# A helical minibinder against a bacterial DUF695 protein

A tryptophan on a surface loop was the landmark of this site on a bacterial DUF695 domain-containing protein. Its indole ring offered both a broad face for packing and an NH group for hydrogen bonding. Nearby lay a helix bearing leucines, several strands and a tryptophan-rich tail.

Target sequence: MSYDLMVFIPEAAPQTPAAFQAWYHAQTEWTEGHTYDDPAITAPALRAWLVEMRQTFPDLNGDEATGDNDYETDYSIGCVVIYAAFSWSLATEALETVLRLAQKHQVGVFDPSFEANTILLPADGTMHPLPAVPPPQAQKKPWWKVW

Starting minibinder, 94 residues: MSYEELDEAYDELAVERNAIREEVKREKRRSRGGRSEAYVERKAAVLEEFEEVLRYWRIVLIYYHRSTNKEKVLADAEEVAAAAEELLAELKAF

This is the structural model for those sequences.
Amino acid sequence: MSYDLMVFIPEAAPQTPAAFQAWYHAQTEWTEGHTYDDPAITAPALRAWLVEMRQTFPDLNGDEATGDNDYETDYSIGCVVIYAAFSWSLATEALETVLRLAQKHQVGVFDPSFEANTILLPADGTMHPLPAVPPPQAQKKPWWKVW
Amino acid sequence: MSYEELDEAYDELAVERNAIREEVKREKRRSRGGRSEAYVERKAAVLEEFEEVLRYWRIVLIYYHRSTNKEKVLADAEEVAAAAEELLAELKAF
């Protein structure tokens, strides 16, 4: 199981929760006609974010990846989004790092996790939520209640 | 509970988790190939559940400051805290 986060260019994203969800699903259909592994194709702010992010969470698909380091992360690099699949064992460090660097580089963060489903935009030294998206009905159990 | 109280409680349980993690590592080395191996593996499985609950607890606390519904976040954190305390008690009973 991975902990997934998406960073994005705020100006490219819709500003209402419903439109954002539709946009998110469209972005994650991976239809941009390239391999999603080349930082040169993404927006400058996302590329700067990725360069710093990879200092702690190296690219799982990079030349130096071993497959034995839980910090190795699967980055899918689009023109205006980067989708990162982190090891669940590192989820808290990943979220803290993603949020700190997103504020620094002025990019948005979306957590598609069932329980979080949070859209954050950079503003004035912090990350601000859009109004909460009403969860799809029947969000009954957090993942941690599986037992 | 307030955010600060939940944050402090998390830190306390994280210290407990660290101690139990080291304890289980030692127990695994001592039990390797022996009769107690299955017992230690059951304890390790409960430890993994405890680790997962603590990770979720920390994520909920990270989002607290960025939530439009802080009361809901605190309620979720309280549920997670109760689950974590039950798992800790189970680990201590091994």

All structures and outcomes described here came from computed predictions of the interface, not from measurements of affinity.

At the start, the binder's second helix lay across the target's Trp88 and Leu95, the following loop reached the target's Leu120 and Pro129, and the third helix met Trp144 in the target's tail. Each trial made one or more replacements in the current lead, meaning the best binder up to that point, and was judged against it.

## The flanks of the interface

Trial 1 combined R66L/V80L. The binder's loop residue Arg66 had rested on the target's Leu99 and Leu120, and its Val80, in the third helix, on the target's Trp144. Predicted binding was improved, and both replacements were carried forward. Leu66 kept the arginine's partners and added the target's Met127, while Leu80 stayed on Trp144. Leucine plausibly suited these nonpolar surroundings, but neither replacement could be credited alone.

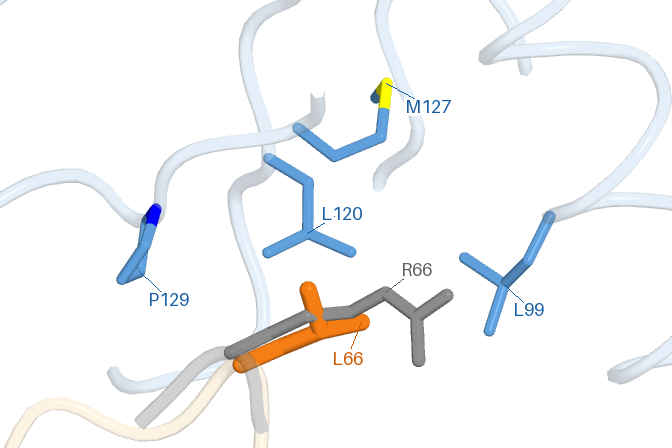
R66L beside target Leu99, Leu120 and Met127, with the old side chain in gray, the new one in orange and target residues in blue. Each close-up shows one of several predicted models, with close polar atoms joined by dashes; the description keeps to bonds found in a majority of the models.

## Around the target's Trp88

Trial 2 made E52D in the second helix, where the binder's Glu52 had both packed against and hydrogen-bonded to the target's Trp88. The predicted effect was positive, so Asp52 joined the current lead. It retained the hydrogen bond without the packing. Being one methylene shorter, aspartate may have held its carboxylate in place at a lower cost in flexibility.

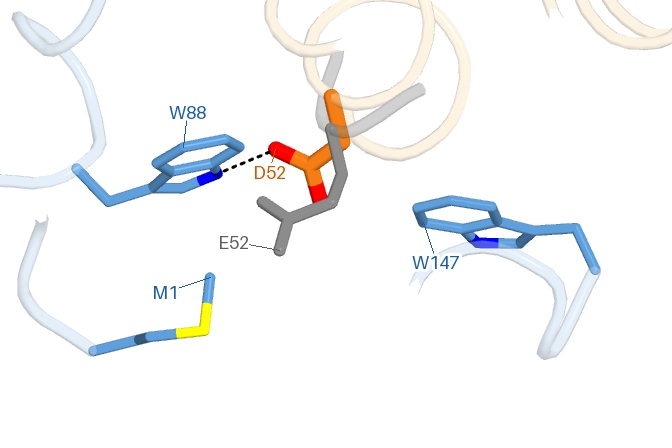
E52D with target Met1, Trp88 and Trp147.

In trial 3, D52W exchanged that hydrogen-bonding aspartate for a large aromatic residue. This was predicted to be very harmful, and Asp52 stayed. The new ring touched the target's Met1, Trp88, Val146 and Trp147, but the hydrogen bond was gone. A wider spread of contacts apparently could not stand in for a small, well-placed polar group.

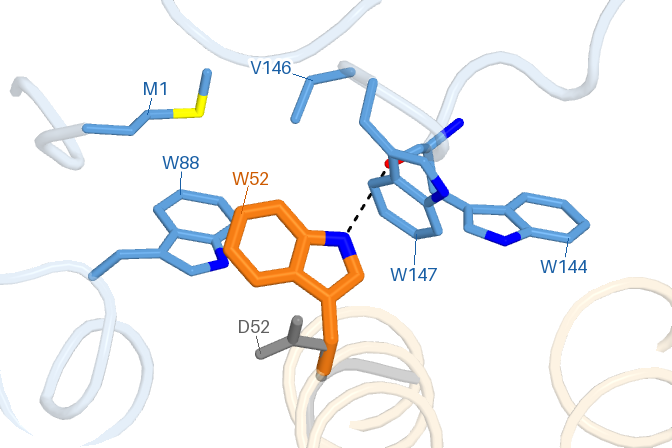
D52W among target Met1, Trp88, Val146 and Trp147.

Trial 4 moved one helical turn along with R55W. The binder's Arg55 had lain against the target's Trp88 and Ser89, donating a hydrogen bond to the serine's backbone. Predicted binding was sharply reduced, and the replacement was dropped. The variant could not be placed reliably on the target, so its contacts were unknown. A rigid indole may have been unable to fit where the flexible, charged arginine had.

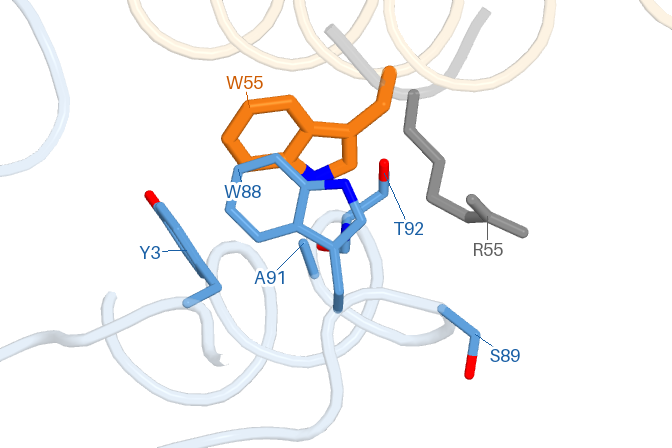
R55W near target Trp88, Ser89 and Thr92.

## Beside the target's Phe114 and Glu115

Trial 5 introduced V60G at a second-helix position where the binder's valine had no consistent contact with the target. The replacement was predicted to be helpful and was kept. Gly60 only grazed the target's Phe114. Since glycine usually destabilizes a helix, any benefit might have come from making room, but the contacts did not explain the result.

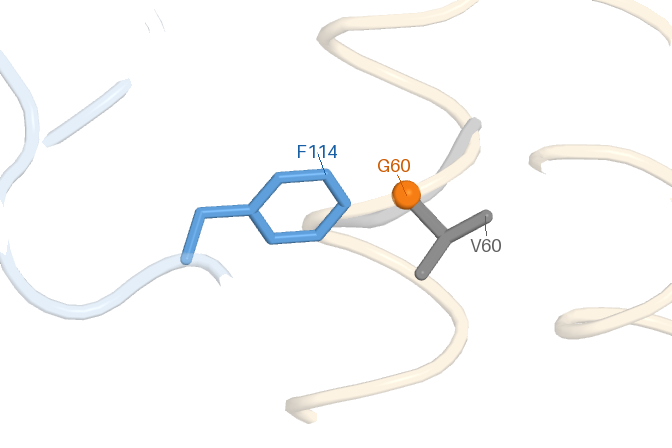
V60G next to target Phe114.

Trial 6, K72I, replaced a lysine in the binder's third helix that had formed a salt bridge with the target's Glu115. The predicted effect was negative, and Lys72 remained. Isoleucine found no lasting partner on the target, so the design had probably given up a charge pair for little in return.

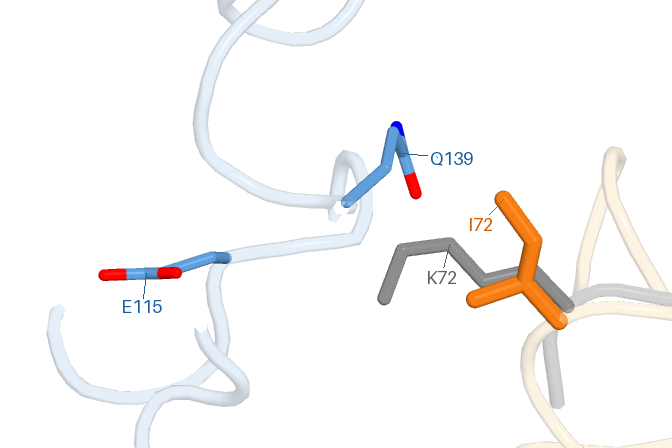
K72I with target Glu115 and Gln139.

## Facing the target's Trp88 and Ser89

Trial 7 made R55K, preserving the positive charge of the binder arginine that lay on the target's Trp88 and Ser89. Predicted binding was reduced, and the current lead stood. Lysine touched the same residues, although elsewhere the binder's Glu79 lost its salt bridge to the target's Lys145 and the binder's Glu49 gained one. Arginine's flat guanidinium group may have packed against the indole better than lysine's compact amine.

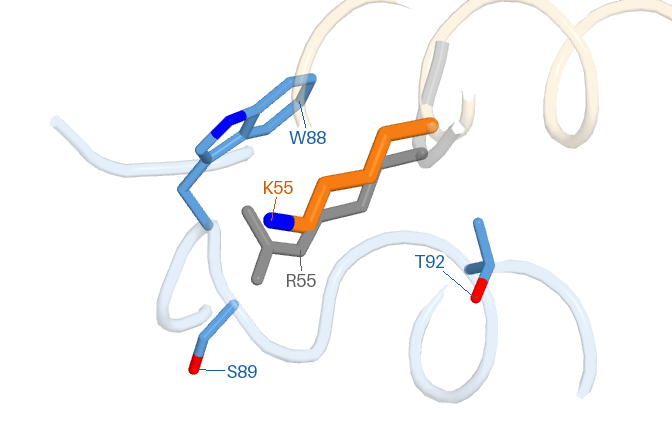
R55K beside target Trp88, Ser89 and Thr92.

With R55D, trial 8 shortened the same side chain on Trp88 and Ser89 and reversed its charge. The predicted effect was strongly negative, so Arg55 was retained. Aspartate made only glancing contact with the target's Trp88 and Thr92. Taken together, the variants suggested that this position needed arginine's combination of reach, shape and charge.

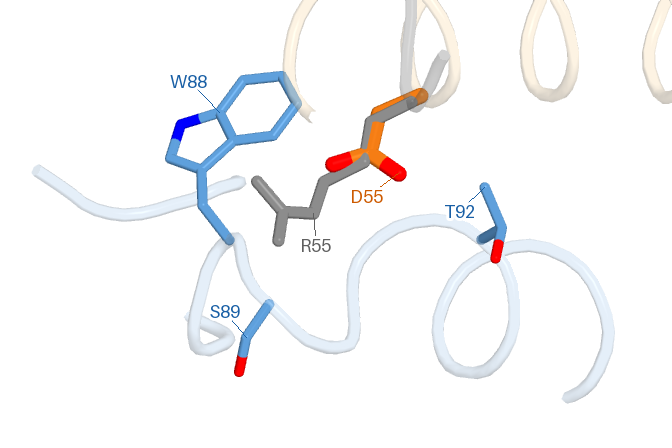
R55D beside target Trp88, Ser89 and Thr92.

## The patch at the target's Leu120 and Met127

Trial 9 tested L66N in the binder's loop, where leucine had been sitting on the target's Leu120 and Met127. Predicted binding was essentially unchanged, and the current lead kept Leu66. Asparagine still touched Leu120 and formed a hydrogen bond to the backbone of Met127. That polar contact may have offset the loss of nonpolar packing.

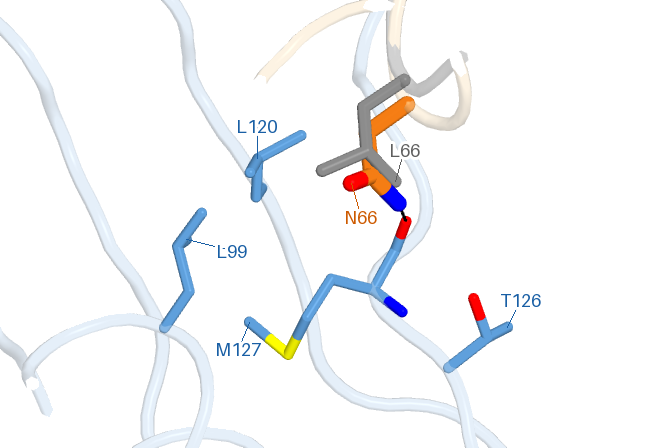
L66N with target Leu99, Leu120 and Met127.

Trial 10, L66Y, put an aromatic ring in place of the same leucine on Leu120 and Met127. It was predicted to be harmless but offered no clear gain, and was not adopted. Tyrosine covered both residues and the target's Leu99 as well. The patch seemed open enough to accept uncharged side chains of quite different sizes.

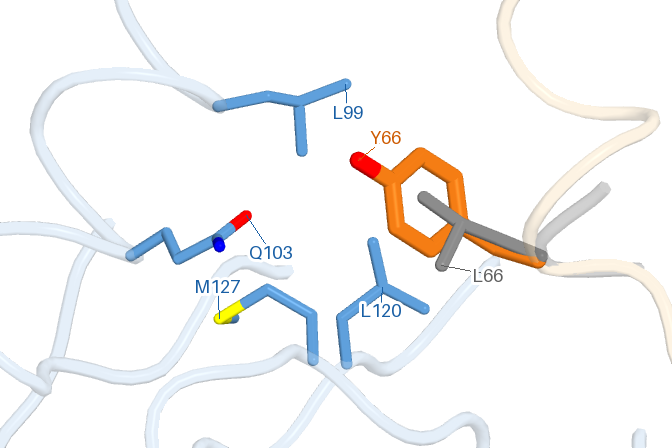
L66Y with target Leu99, Gln103, Leu120 and Met127.

## Along the target's Leu95

Trial 11 paired I59M/L66K. The binder's Ile59, in the second helix, had nestled among the target's Tyr3, Trp88, Leu95 and Phe114, while its Leu66 lay on the target's Leu120 and Met127. Predicted binding was greatly reduced, and both replacements were discarded. Met59 traded Phe114 for the target's Ala91, Lys66 kept the leucine's partners, and the binder's Lys72 lost its salt bridge. Flexible methionine may have filled the pocket less snugly than branched isoleucine, or lysine's charge may have been unwelcome on a nonpolar patch; the trial could not separate the two.

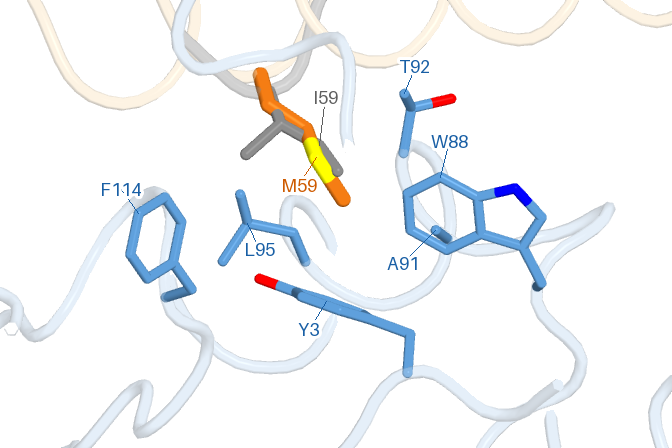
I59M among target Tyr3, Trp88, Ala91, Leu95 and Phe114.

Trial 12 changed two tyrosines of the binder's second helix with Y56R/Y63F. Tyr56 had touched the target's Trp88, Trp143 and Trp144. Tyr63 had lain against the target's Leu95, Asp111, Phe114 and Thr118, with a hydrogen bond to Asp111. The predicted effect was roughly neutral, and the current lead kept both tyrosines. Arg56 held only Trp88, while Phe63 lost the hydrogen bond and Phe114 but preserved the other packing. The hydroxyl at position 63 thus appeared dispensable, although one replacement could have masked the effect of the other.

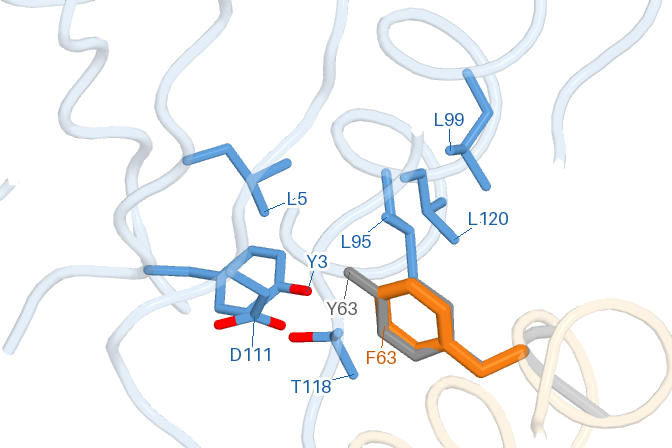
Y63F with target Leu95, Asp111 and Thr118.

In trial 13, Y63L substituted an aliphatic side chain for the binder tyrosine that spanned the target's Leu95, Asp111, Phe114 and Thr118. This was predicted to be severely harmful and was set aside. Leucine reached only Leu95. Hydrophobic character alone seemed insufficient without the length and flat face of a ring.

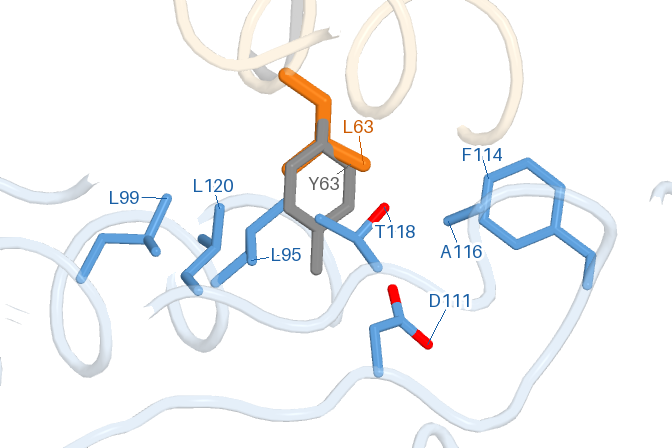
Y63L near target Leu95, Asp111, Phe114 and Thr118.

Trial 14 made Y63V, placing a short, branched residue where the same tyrosine had bridged Leu95 and Asp111. Predicted binding was reduced by a wide margin, leaving Tyr63 in place. No dependable bound arrangement emerged for this variant. Valine was presumably too short to span the surface, in keeping with the leucine result.

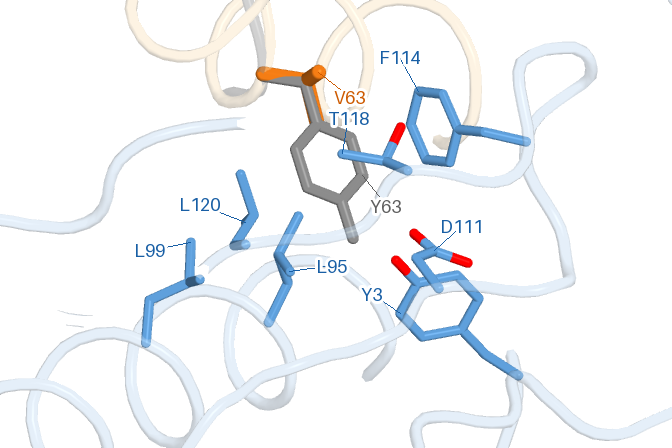
Y63V near target Leu95, Asp111, Phe114 and Thr118.

## The target's loops at Phe114 and Pro129

Trial 15 made V73I in the third helix, where the binder's valine had lacked any persistent target contact. The predicted effect was positive, and Ile73 entered the current lead. It packed against the target's Phe114. One extra carbon probably closed a gap to the aromatic ring while preserving the branched shape of valine.

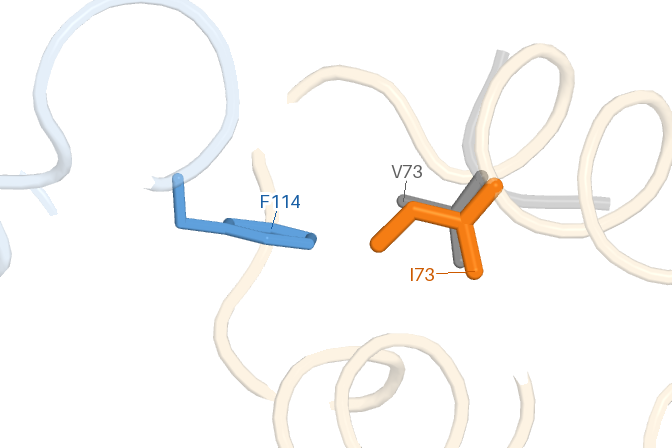
V73I next to target Phe114.

Trial 16, T68Y, enlarged a threonine in the binder's loop that had leaned on the target's Pro129. Predicted binding was about the same, and Thr68 stayed. Tyrosine merely brushed the target's Pro129 and Ala132, which suggested that this edge offered no pocket for a larger residue.

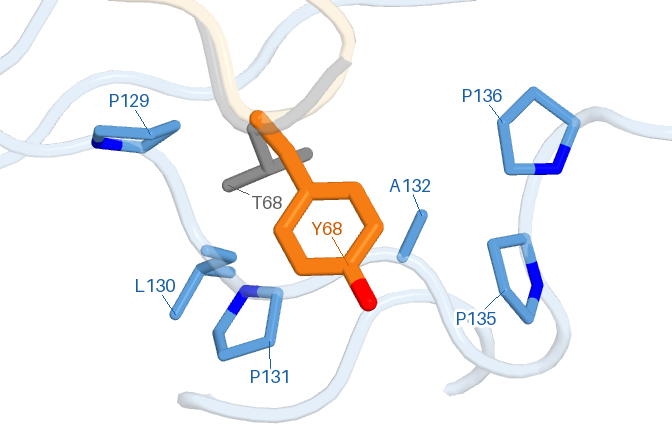
T68Y with target Pro129, Leu130, Pro131 and Ala132.

## The interface as a whole

The best design overall carried E52D/V60G/R66L/V73I/V80L. Its predicted binding was greatly improved over the start, and its interface was modelled with confidence.

Final sequence: MSYEELDEAYDELAVERNAIREEVKREKRRSRGGRSEAYVERKAAVLEEFEDVLRYWRIGLIYYHLSTNKEKILADAEELAAAAEELLAELKAF

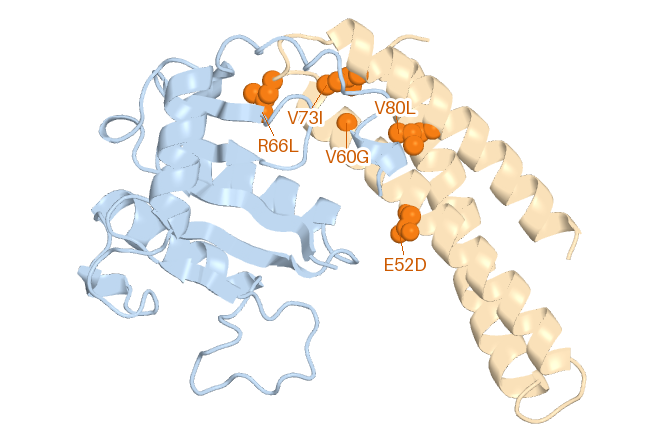
The whole final complex, with the target in pale blue, the binder in pale orange and side chains that differ from the start as orange spheres.

The predictions favored a binder whose second helix carried the interface. At the target's Trp88, they preferred a short hydrogen-bonding aspartate at binder position 52 and arginine at 55. At the target's Leu95, they favored an aromatic ring at binder position 63, with isoleucine at 59 the safer choice on the evidence of a paired trial. The binder's Arg58, salt-bridged to the target's Glu96, and its Ile62 also lined this face but were never varied.

Around that core, the predictions favored glycine at binder position 60 and isoleucine at 73 beside the target's Phe114, and lysine over isoleucine at 72. Leucines at binder positions 66 and 80 were favored as a pair, though 66 also accepted asparagine or tyrosine, and 68 tolerated tyrosine. They argued against a bulky tryptophan at 52, any of the tested substitutes for Arg55, leucine or valine at 63, and methionine at 59 combined with lysine at 66.